# Design review: a minibinder against EutR

Target, the HTH-type DNA-binding transcriptional activator EutR from Gammaproteobacteria (possibly a single domain of it): MLDLCNQLHVSRRTLQNAFHAILGIGPNAWLKRIRLNAVRRELISPWSQSSTVKEAAMQWGFWHLGQFATDYQQLFAEKPSLTLHQRMRQWM

Starting design, a 91-residue minibinder: SDQKKFTKAMREFMSKEFTKKQLKKAAKELKKVDPEFAKIFEDFSKSNKEADAQVYFIFGLIALQLEAKKTGDEKKIKKLIKIIEKLLKNQ

The two are predicted to dock like this:
Amino acid sequence: MLDLCNQLHVSRRTLQNAFHAILGIGPNAWLKRIRLNAVRRELISPWSQSSTVKEAAMQWGFWHLGQFATDYQQLFAEKPSLTLHQRMRQWM
Amino acid sequence: SDQKKFTKAMREFMSKEFTKKQLKKAAKELKKVDPEFAKIFEDFSKSNKEADAQVYFIFGLIALQLEAKKTGDEKKIKKLIKIIEKLLKNQ
């Protein structure tokens, strides 16, 4: 973010305001949704290298796992551990 | 207007997820418009996940459009719209 602002001579505040004007939500909330979708895809994939919820979450930049689990459940209406467990059932 | 077209195209782009391969293809077209950002994006995408690369590309497109608007470069804005529309079409 900071490198982009410096190169293009646009403030962080201006970029965030433009983002909100386009989408109606904040860039952090929107990025979180994209990252949560990515984690979910990894959790359901049988070819994933991630063997735990923690590994998948950290790979996508979620370092606070309690908050991650809350955000994940809010978006998908299920716990990430259940998603991972259902991967095993799907391939049985 | 070009501003409304840009906003519409960006909203659709931001509502979908793209692979690094798709974003890199769009970045090649961007080299003709703004080679400095295209280089920075390519460097960023090498060491970052697809979701982060897409967010970075979104911010880059917004910043480029804002600069073009400030300088009255309507041709650049139209080129940015075309790049976004091509990216959406190839999905």
């Amino acid at each position: 973010m900071l490198d982009l602002c410096n190169q293009l001579h646009v403030s962080r505040r201006t970029l965030q305001n433009a983002f909100h004007a386009i989408l109606g939500i904040g860039p952090n909330a929107w990025l979180k949704r994209i990252r949560l979708n990515a984690v979910r895809r990894e959790l359901i994939s049988p070819w994933s290298q991630s063997s735990t919820v923690k590994e998948a979450a950290m790979q996508w930049g979620f370092w606070h796992l309690g908050q991650f689990a809350t955000d994940y459940q809010q978006l998908f209406a299920e716990k990430p551990s259940l998603t991972l467990h259902q991967r095993m059932r799907q391939w049985m | 207007s070009d501003q409304k077209k840009f906003t519409k195209a960006m909203r659709e782009f931001m509502s979908k997820e793209f692979t690094k391969k798709q974003l890199k293809k769009a970045a090649k077209e961007l080299k003709k418009v703004d080679p400095e950002f295209a280089k920075i994006f390519e460097d960023f995408s090498k060491s970052n996940k697809e979701a982060d690369a897409q967010v970075y590309f979104i911010f880059g497109l917004i910043a480029l459009q804002l600069e073009a608007k400030k300088t009255g470069d309507e041709k650049k804005i139209k080129k940015l719209i075309k790049i976004i529309e091509k990216l959406l079409k190839n999905q």

The site is largely helical and hydrophobic, built around target L4, L15, F19, I22, W30, L31 and I34. The binder lays V55, I58, F59 and I62 of helix 4 against it, while helix 1 covers target I22 and L23. Binder E17 and D52 form salt bridges with target R41 and R35, respectively.

All structures and binding outcomes here are computed, and none has been measured.

## 1. E17D and F37W

The E17D/F37W mutant should bind far less avidly than the starting design. Binder E17, in a loop, lies against target I34 and pairs with R41, which a shorter aspartate may struggle to reach. F37 in helix 3 has no stable target contact. The mutant cannot be placed reliably, and neither substitution can be singled out.

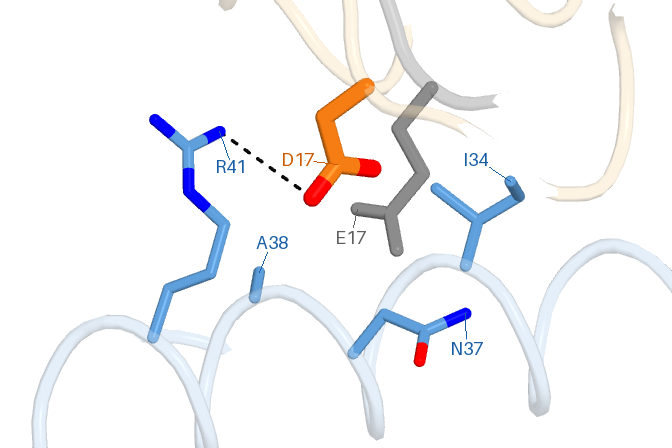
E17D beside target I34, N37, A38 and R41, with the old side chain gray, the new one orange and target residues blue. These views use one predicted model apiece and draw its polar contacts as dashes; the text follows the consensus of the predictions, so the two can differ.

## 2. F37L, Y56F and F59L

F37L, Y56F and F59L together weaken predicted affinity. In helix 4, Y56 touches target L4, and F59 spans target M1, L4, L15, F19 and P27. The substitutions remove a hydroxyl and two aromatic rings, but the resulting pose is too uncertain to show which loss matters.

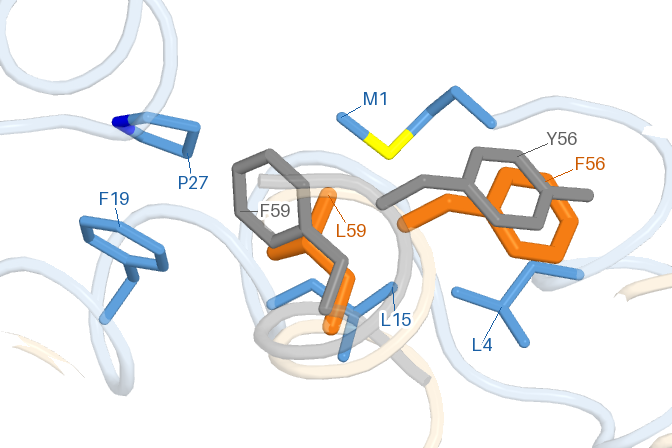
F59L and Y56F near target M1, L4, L15, F19 and P27.

## 3. F59L

According to the model, F59L alone likely diminishes binding. Again no dependable pose emerges. Leucine is still hydrophobic, but with the starting design's neighbours around it, it may be too small to cover the surface that phenylalanine does.

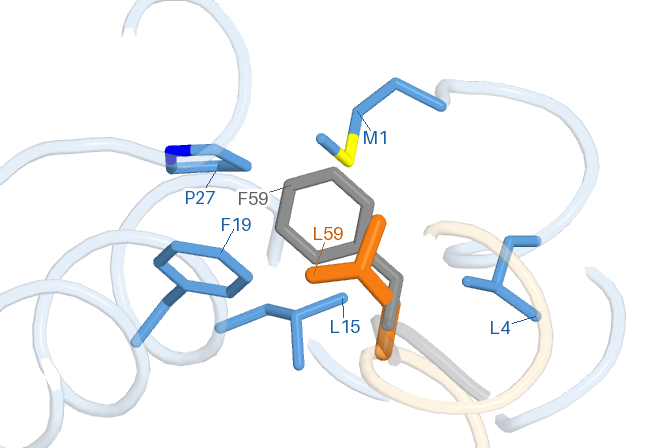
F59L among target M1, L4, L15, F19 and P27.

## 4. A51P and F59L

A51P with F59L seems to hurt modelled binding. In helix 4, P51 keeps alanine's contact with target I34 and adds W60. L59 holds target M1, L4 and F19 but lets go of L15 and P27. Since F59L is unfavorable alone, this says little against the proline.

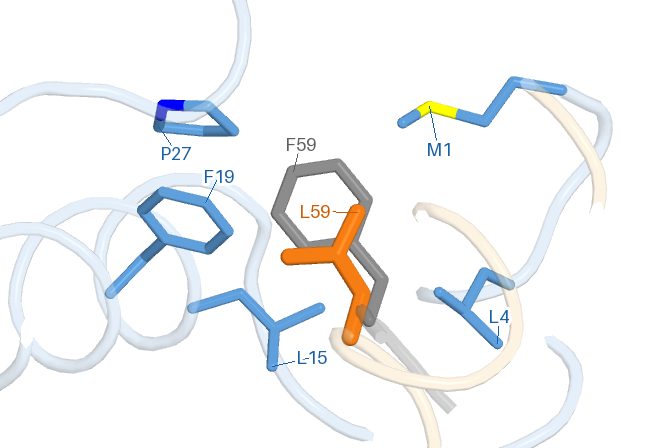
F59L with target M1, L4, L15, F19 and P27.

## 5. A51Y, F59I and E67F

The A51Y/F59I/E67F mutant is expected to bind far less avidly than the starting design. Tyrosine adds bulk beside target I34, and the β-branched isoleucine replaces a broad ring near target L15 and F19. E67, also in helix 4, has no lasting target contact. With no trustworthy pose, the cause stays open.

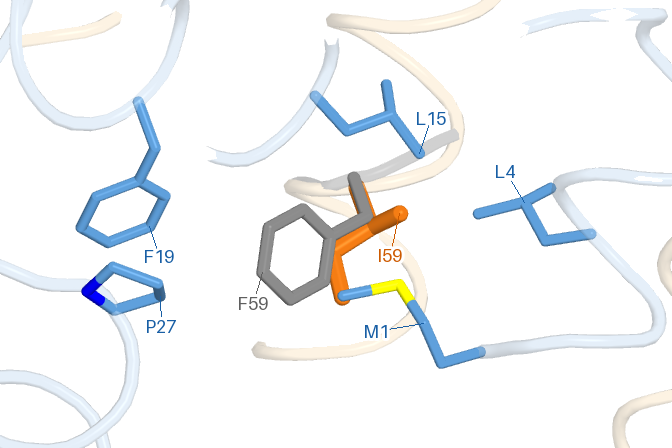
F59I laid onto the earlier design's pose, near target M1, L4, L15, F19 and P27.

## 6. A51R

A51R sharply weakens predicted affinity, and the complex cannot be modelled with confidence. Alanine sits against target I34, close to R35. A long, positive side chain could crowd that spot, be repelled by the target's arginine, or both.

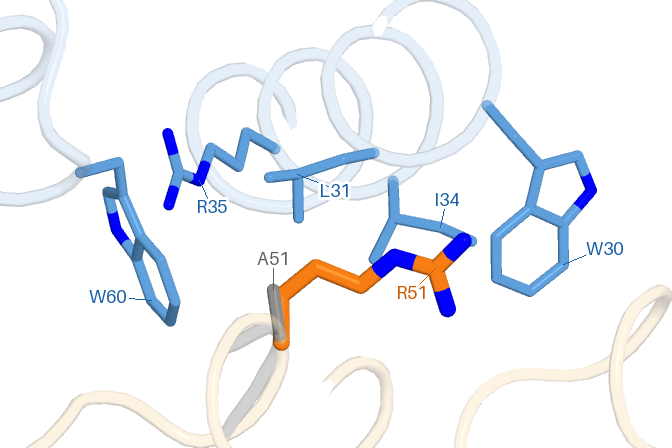
A51R laid onto the earlier design's pose, near target W30, L31, I34, R35 and W60.

## 7. V55L

The model suggests that V55L enhances binding. Valine, in helix 4, touches target W30 and L31; leucine keeps both and also reaches F19. The extra carbon probably fills hydrophobic space that valine leaves open, and leucine generally suits a helix better. V55L is carried forward into the best design so far.

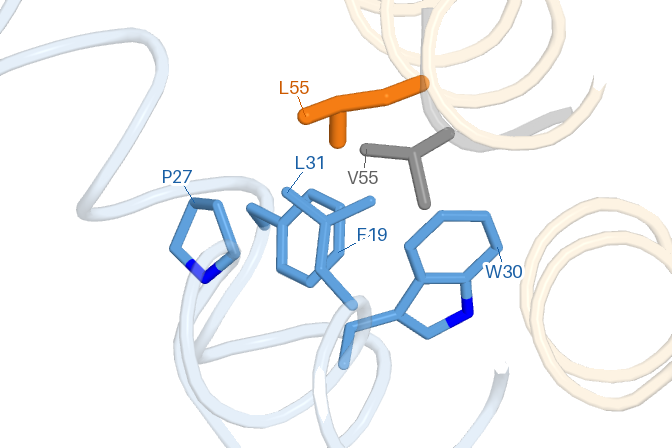
V55L among target F19, P27, W30 and L31.

## 8. R11I, I40V and L55F

R11I, I40V and L55F look very damaging to predicted binding. R11 in helix 1 hydrogen-bonds to the backbone of target I22, and I40 in helix 3 touches target Q7. Isoleucine has no polar side chain, valine has less reach, and phenylalanine may fit poorly among target F19, W30 and L31. No reliable pose distinguishes these possibilities.

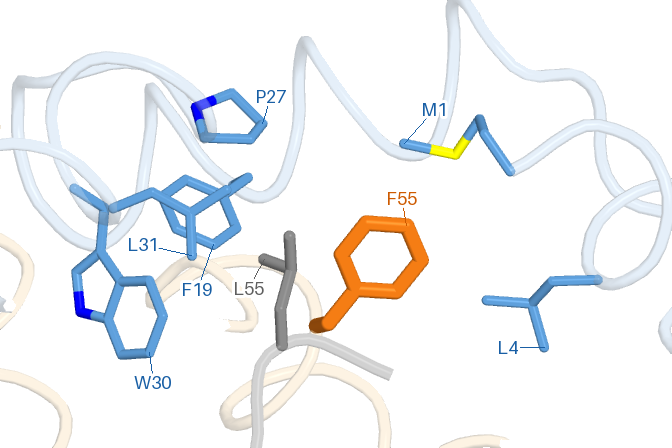
L55F laid onto the earlier design's pose, near target M1, L4, F19, P27, W30 and L31.

## 9. E29D and Y56R

The E29D/Y56R mutant should bind about as well as the best design so far. Position 29, in helix 2, has no regular target contact either way. R56 trades tyrosine's contact with target L4 for a salt bridge to D3. Binder A51 picks up target I34, while binder A63 loses target V10. The exchanges may roughly cancel, and neither substitution is kept.

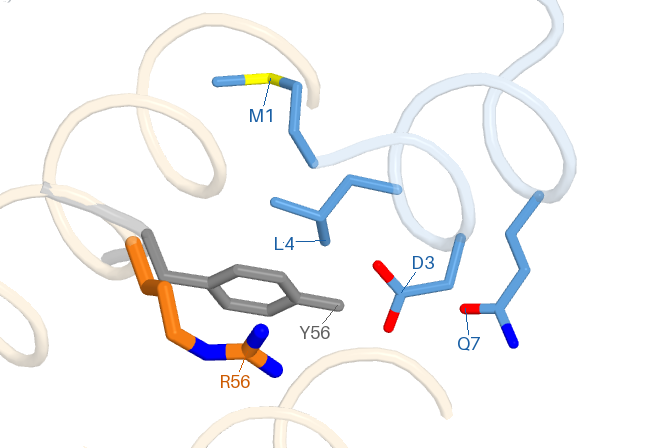
Y56R near target M1, D3, L4 and Q7.

## 10. M10F and I62L

M10F with I62L lowers predicted affinity. F10 in helix 1 touches target I22, as methionine does. In helix 4, I62 meets target L15, F19 and I22, whereas L62 meets A18 and F19. Binder Y56 and F59 also lose target L4, although new contacts appear elsewhere. Leucine's different branching may shift the helix, but F10 could contribute too.

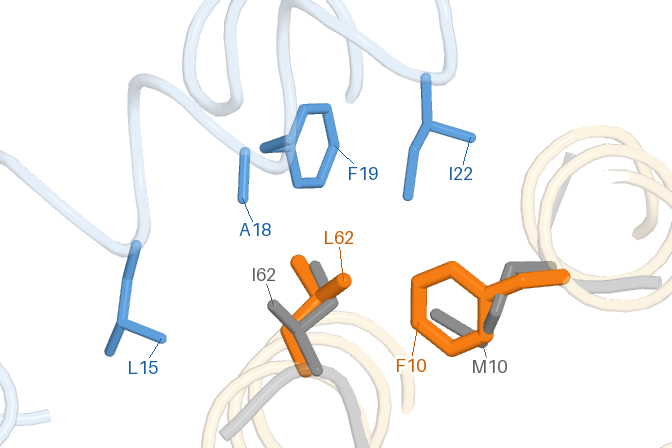
I62L and M10F near target L15, A18, F19 and I22.

## 11. I62T

By the model's account, I62T likely diminishes binding greatly. Threonine retains target L15 but loses F19 and I22, and new contacts elsewhere, including a hydrogen bond from binder E17 to target N37, do not compensate. A smaller, polar side chain probably leaves this hydrophobic patch poorly filled.

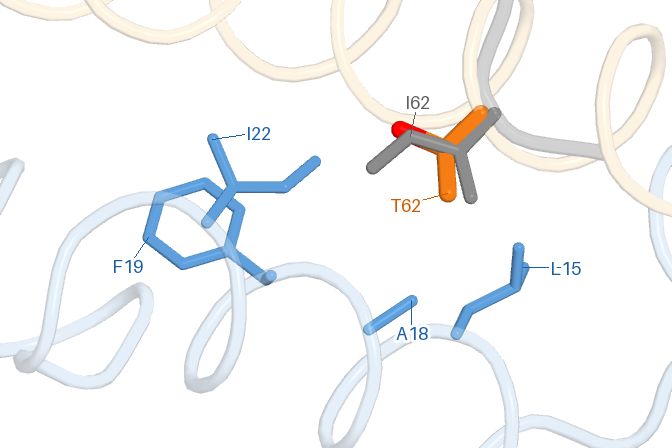
I62T among target L15, A18, F19 and I22.

## 12. S45A, D52E and F59L

S45A, D52E and F59L together seem to help modelled binding. Position 45, in helix 3, stays out of steady contact. In the best design so far, D52 in helix 4 only grazes target L31, while the longer E52 forms a salt bridge with R35. L59 narrows its contacts to target L15 and F19. Binder L64 gains target L8 as binder A63 loses target V10.

F59L is unfavorable alone in step 3, so either its partners outweigh a cost or L55, which also reaches target F19, makes the ring less necessary. All three substitutions are carried forward.

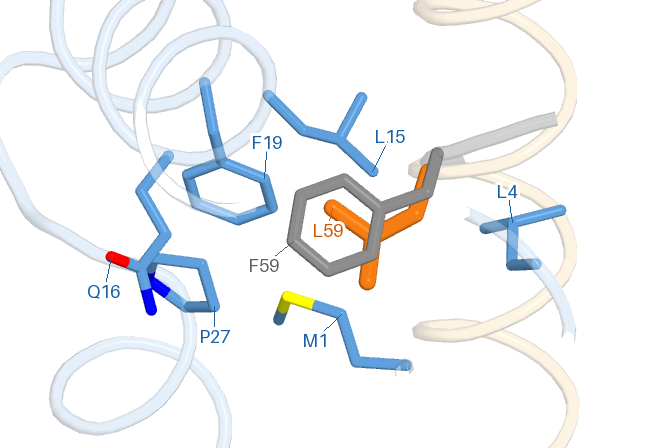
F59L near target M1, L4, L15, Q16, F19 and P27.

## 13. E36V

The E36V mutant should bind much as the best design so far does. E36 in helix 3 touches target Q7, and valine gives that up. Nearby contacts shuffle, with binder F37 meeting target L8 as binder L64 leaves it. The Q7 contact from this position appears dispensable, and the substitution is not kept.

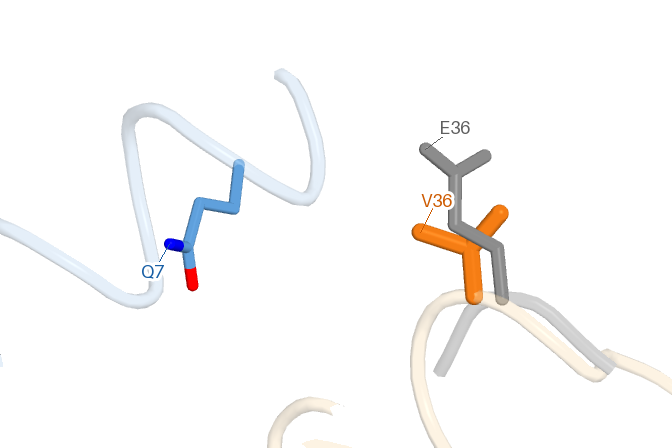
E36V beside target Q7.

## 14. F37L, I40T and L55W

F37L, I40T and L55W reduce predicted affinity. Position 37, by now touching target L4, moves to L8, and T40 only brushes target Q7. W55 hydrogen-bonds to the backbone of target P27 and stays against W30 and L31, but loses F19. Binder M14 also loses target I22, and binder E17 loses target I34. The large indole may displace the binder despite some new contacts, though its effect is not isolated.

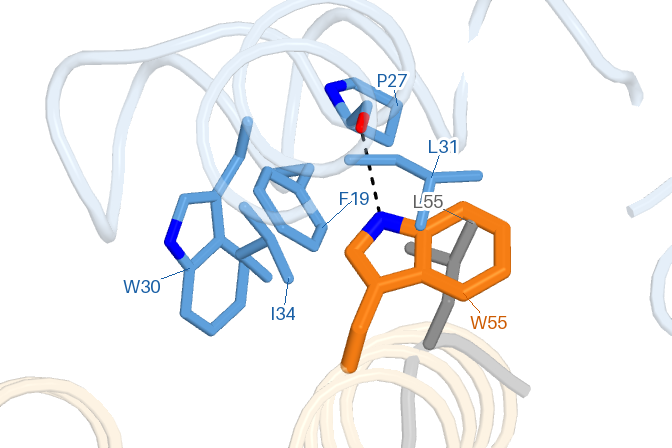
L55W among target F19, P27, W30, L31 and I34.

## 15. K49D and A51P

The model indicates that K49D with A51P enhances binding. K49, in a loop, has no consistent target contact, whereas D49 forms a salt bridge with target R35. P51 extends alanine's contact with target I34 to R35 and W60, and binder E52 now also lies against target L31.

The charge reversal plausibly complements the arginine, while proline offers a compact nonpolar ring near the start of helix 4, where helices tolerate it. Their separate shares are unknown, and both are carried forward.

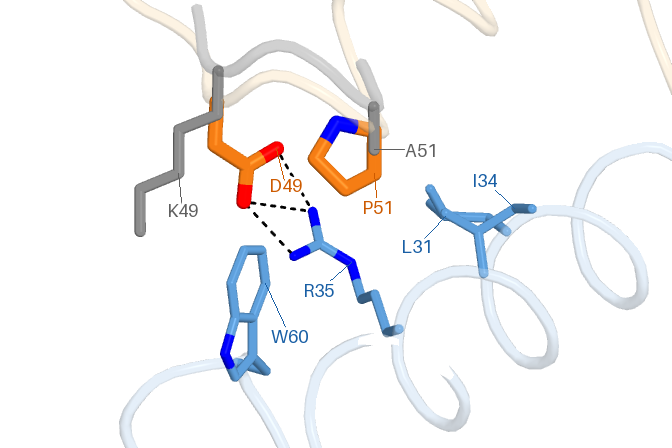
A51P and K49D near target L31, I34, R35 and W60.

## 16. M10F, L55F and Y56L

M10F, L55F and Y56L appear to hurt predicted binding badly. F10 still touches target I22, and L56 still touches target L4. F55 keeps target F19, P27 and W30 but loses L31. Binder E52 also loses target L31, binder L59 loses target F19, and binder I40 loses target Q7. A rigid ring at 55 may disturb its neighbours' fit, but the other substitutions could share the blame.

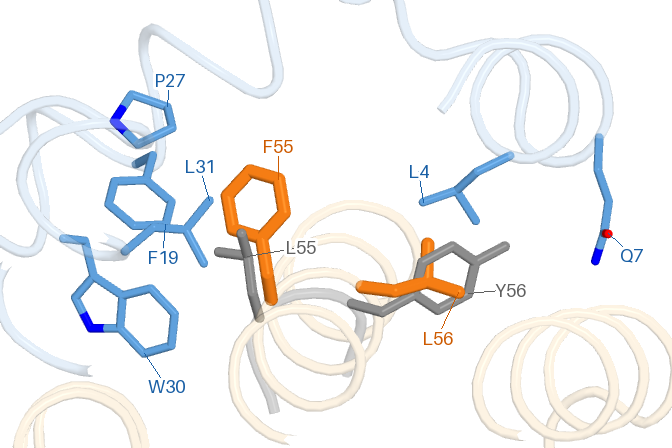
L55F and Y56L near target L4, Q7, F19, P27, W30 and L31.

## 17. Y56L

The Y56L mutant should bind about as avidly as the best design so far, and it is not kept. Leucine preserves the contact with target L4, so tyrosine's ring and hydroxyl seem unnecessary. This points to M10F, L55F or the combination as the trouble in step 16.

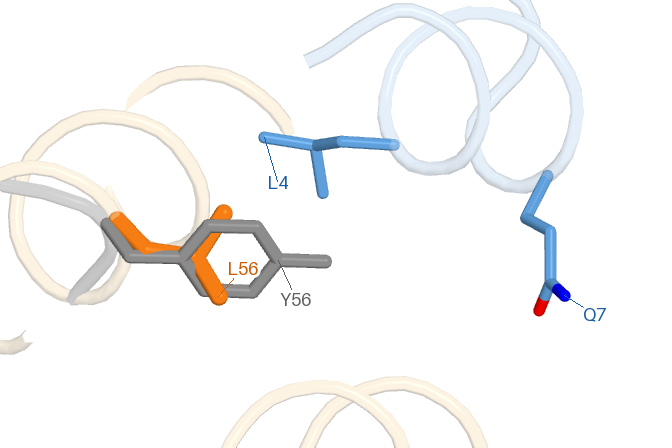
Y56L beside target L4 and Q7.

## 18. M14L, P51D and L59F

M14L, P51D and L59F greatly weaken predicted affinity. In helix 1, L14 keeps target L23 and the backbone hydrogen bond to W30, but loses F19 and I22. D51 gives up target I34 and W60, touches L31 and pairs with R35, while binder D49 loses its own bridge to that arginine. F59 regains target M1, L4 and P27, which is not enough to rescue the combination. Lost hydrophobic contacts and competing acids are both plausible causes.

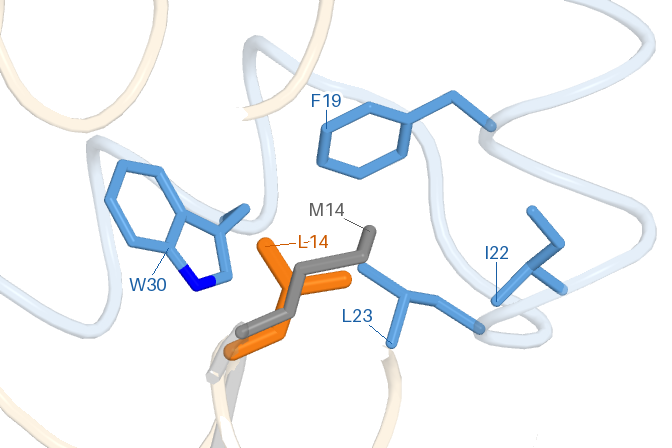
M14L among target F19, I22, L23 and W30.

## 19. R11Q

In the model, R11Q likely has little effect on binding. Glutamine keeps the hydrogen bond to the backbone of target I22 and also rests against that residue. Arginine's charge therefore seems unnecessary here. The substitution is not kept.

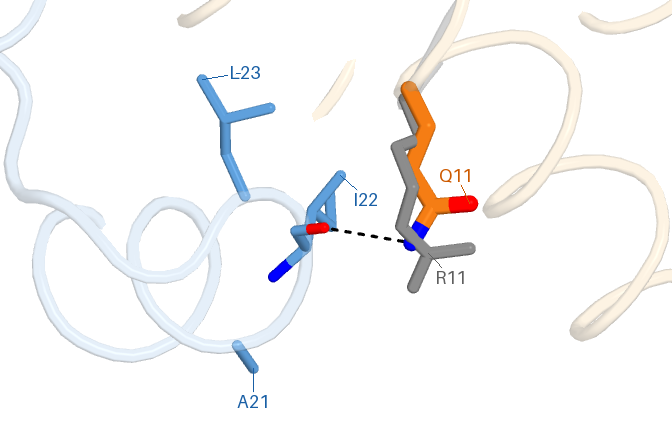
R11Q near target A21, I22 and L23.

## The final design

The best design overall comes from step 15 and carries S45A, K49D, A51P, D52E, V55L and F59L. Its interface is modelled with confidence, and it is predicted to bind far better than the starting design.

Final sequence: SDQKKFTKAMREFMSKEFTKKQLKKAAKELKKVDPEFAKIFEDFAKSNDEPEAQLYFILGLIALQLEAKKTGDEKKIKKLIKIIEKLLKNQ

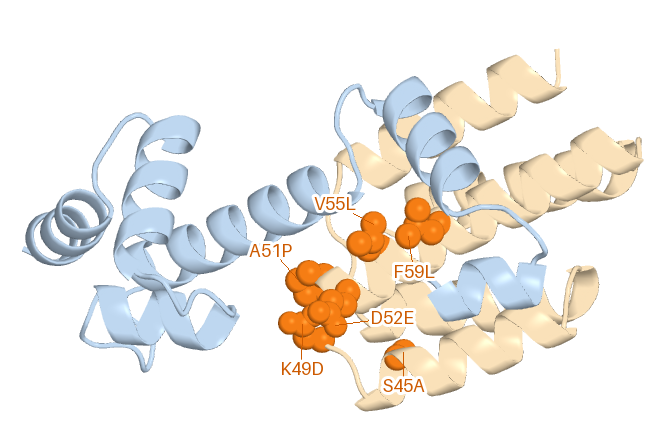
The whole final complex, with the target pale blue, the binder pale orange and side chains that differ from the start as orange spheres.

## What this target wants

The predictions favor closely fitted hydrophobic side chains along binder helix 4, over target L15, F19, I22, W30 and L31. Leucine at 55 and isoleucine at 62 have the clearest support, with I58 alongside them untested. Position 59 depends on context: phenylalanine is preferred at the start, while leucine serves in the final combination.

Around target R35, they favor binder D49 and E52 with a compact proline at 51, although these gains come from combined substitutions. Binder M10 and M14 against target I22, and binder E17 paired with target R41, are worth retaining on similarly indirect evidence. Position 11 accepts arginine or glutamine as a hydrogen-bond donor, and positions 36 and 56 tolerate the changes tried.

The clearest things to avoid are arginine at 51 and threonine at 62. Aromatic residues at 10 and 55, and tyrosine or aspartate at 51, are also suspect, since every combination containing one is predicted to bind less well.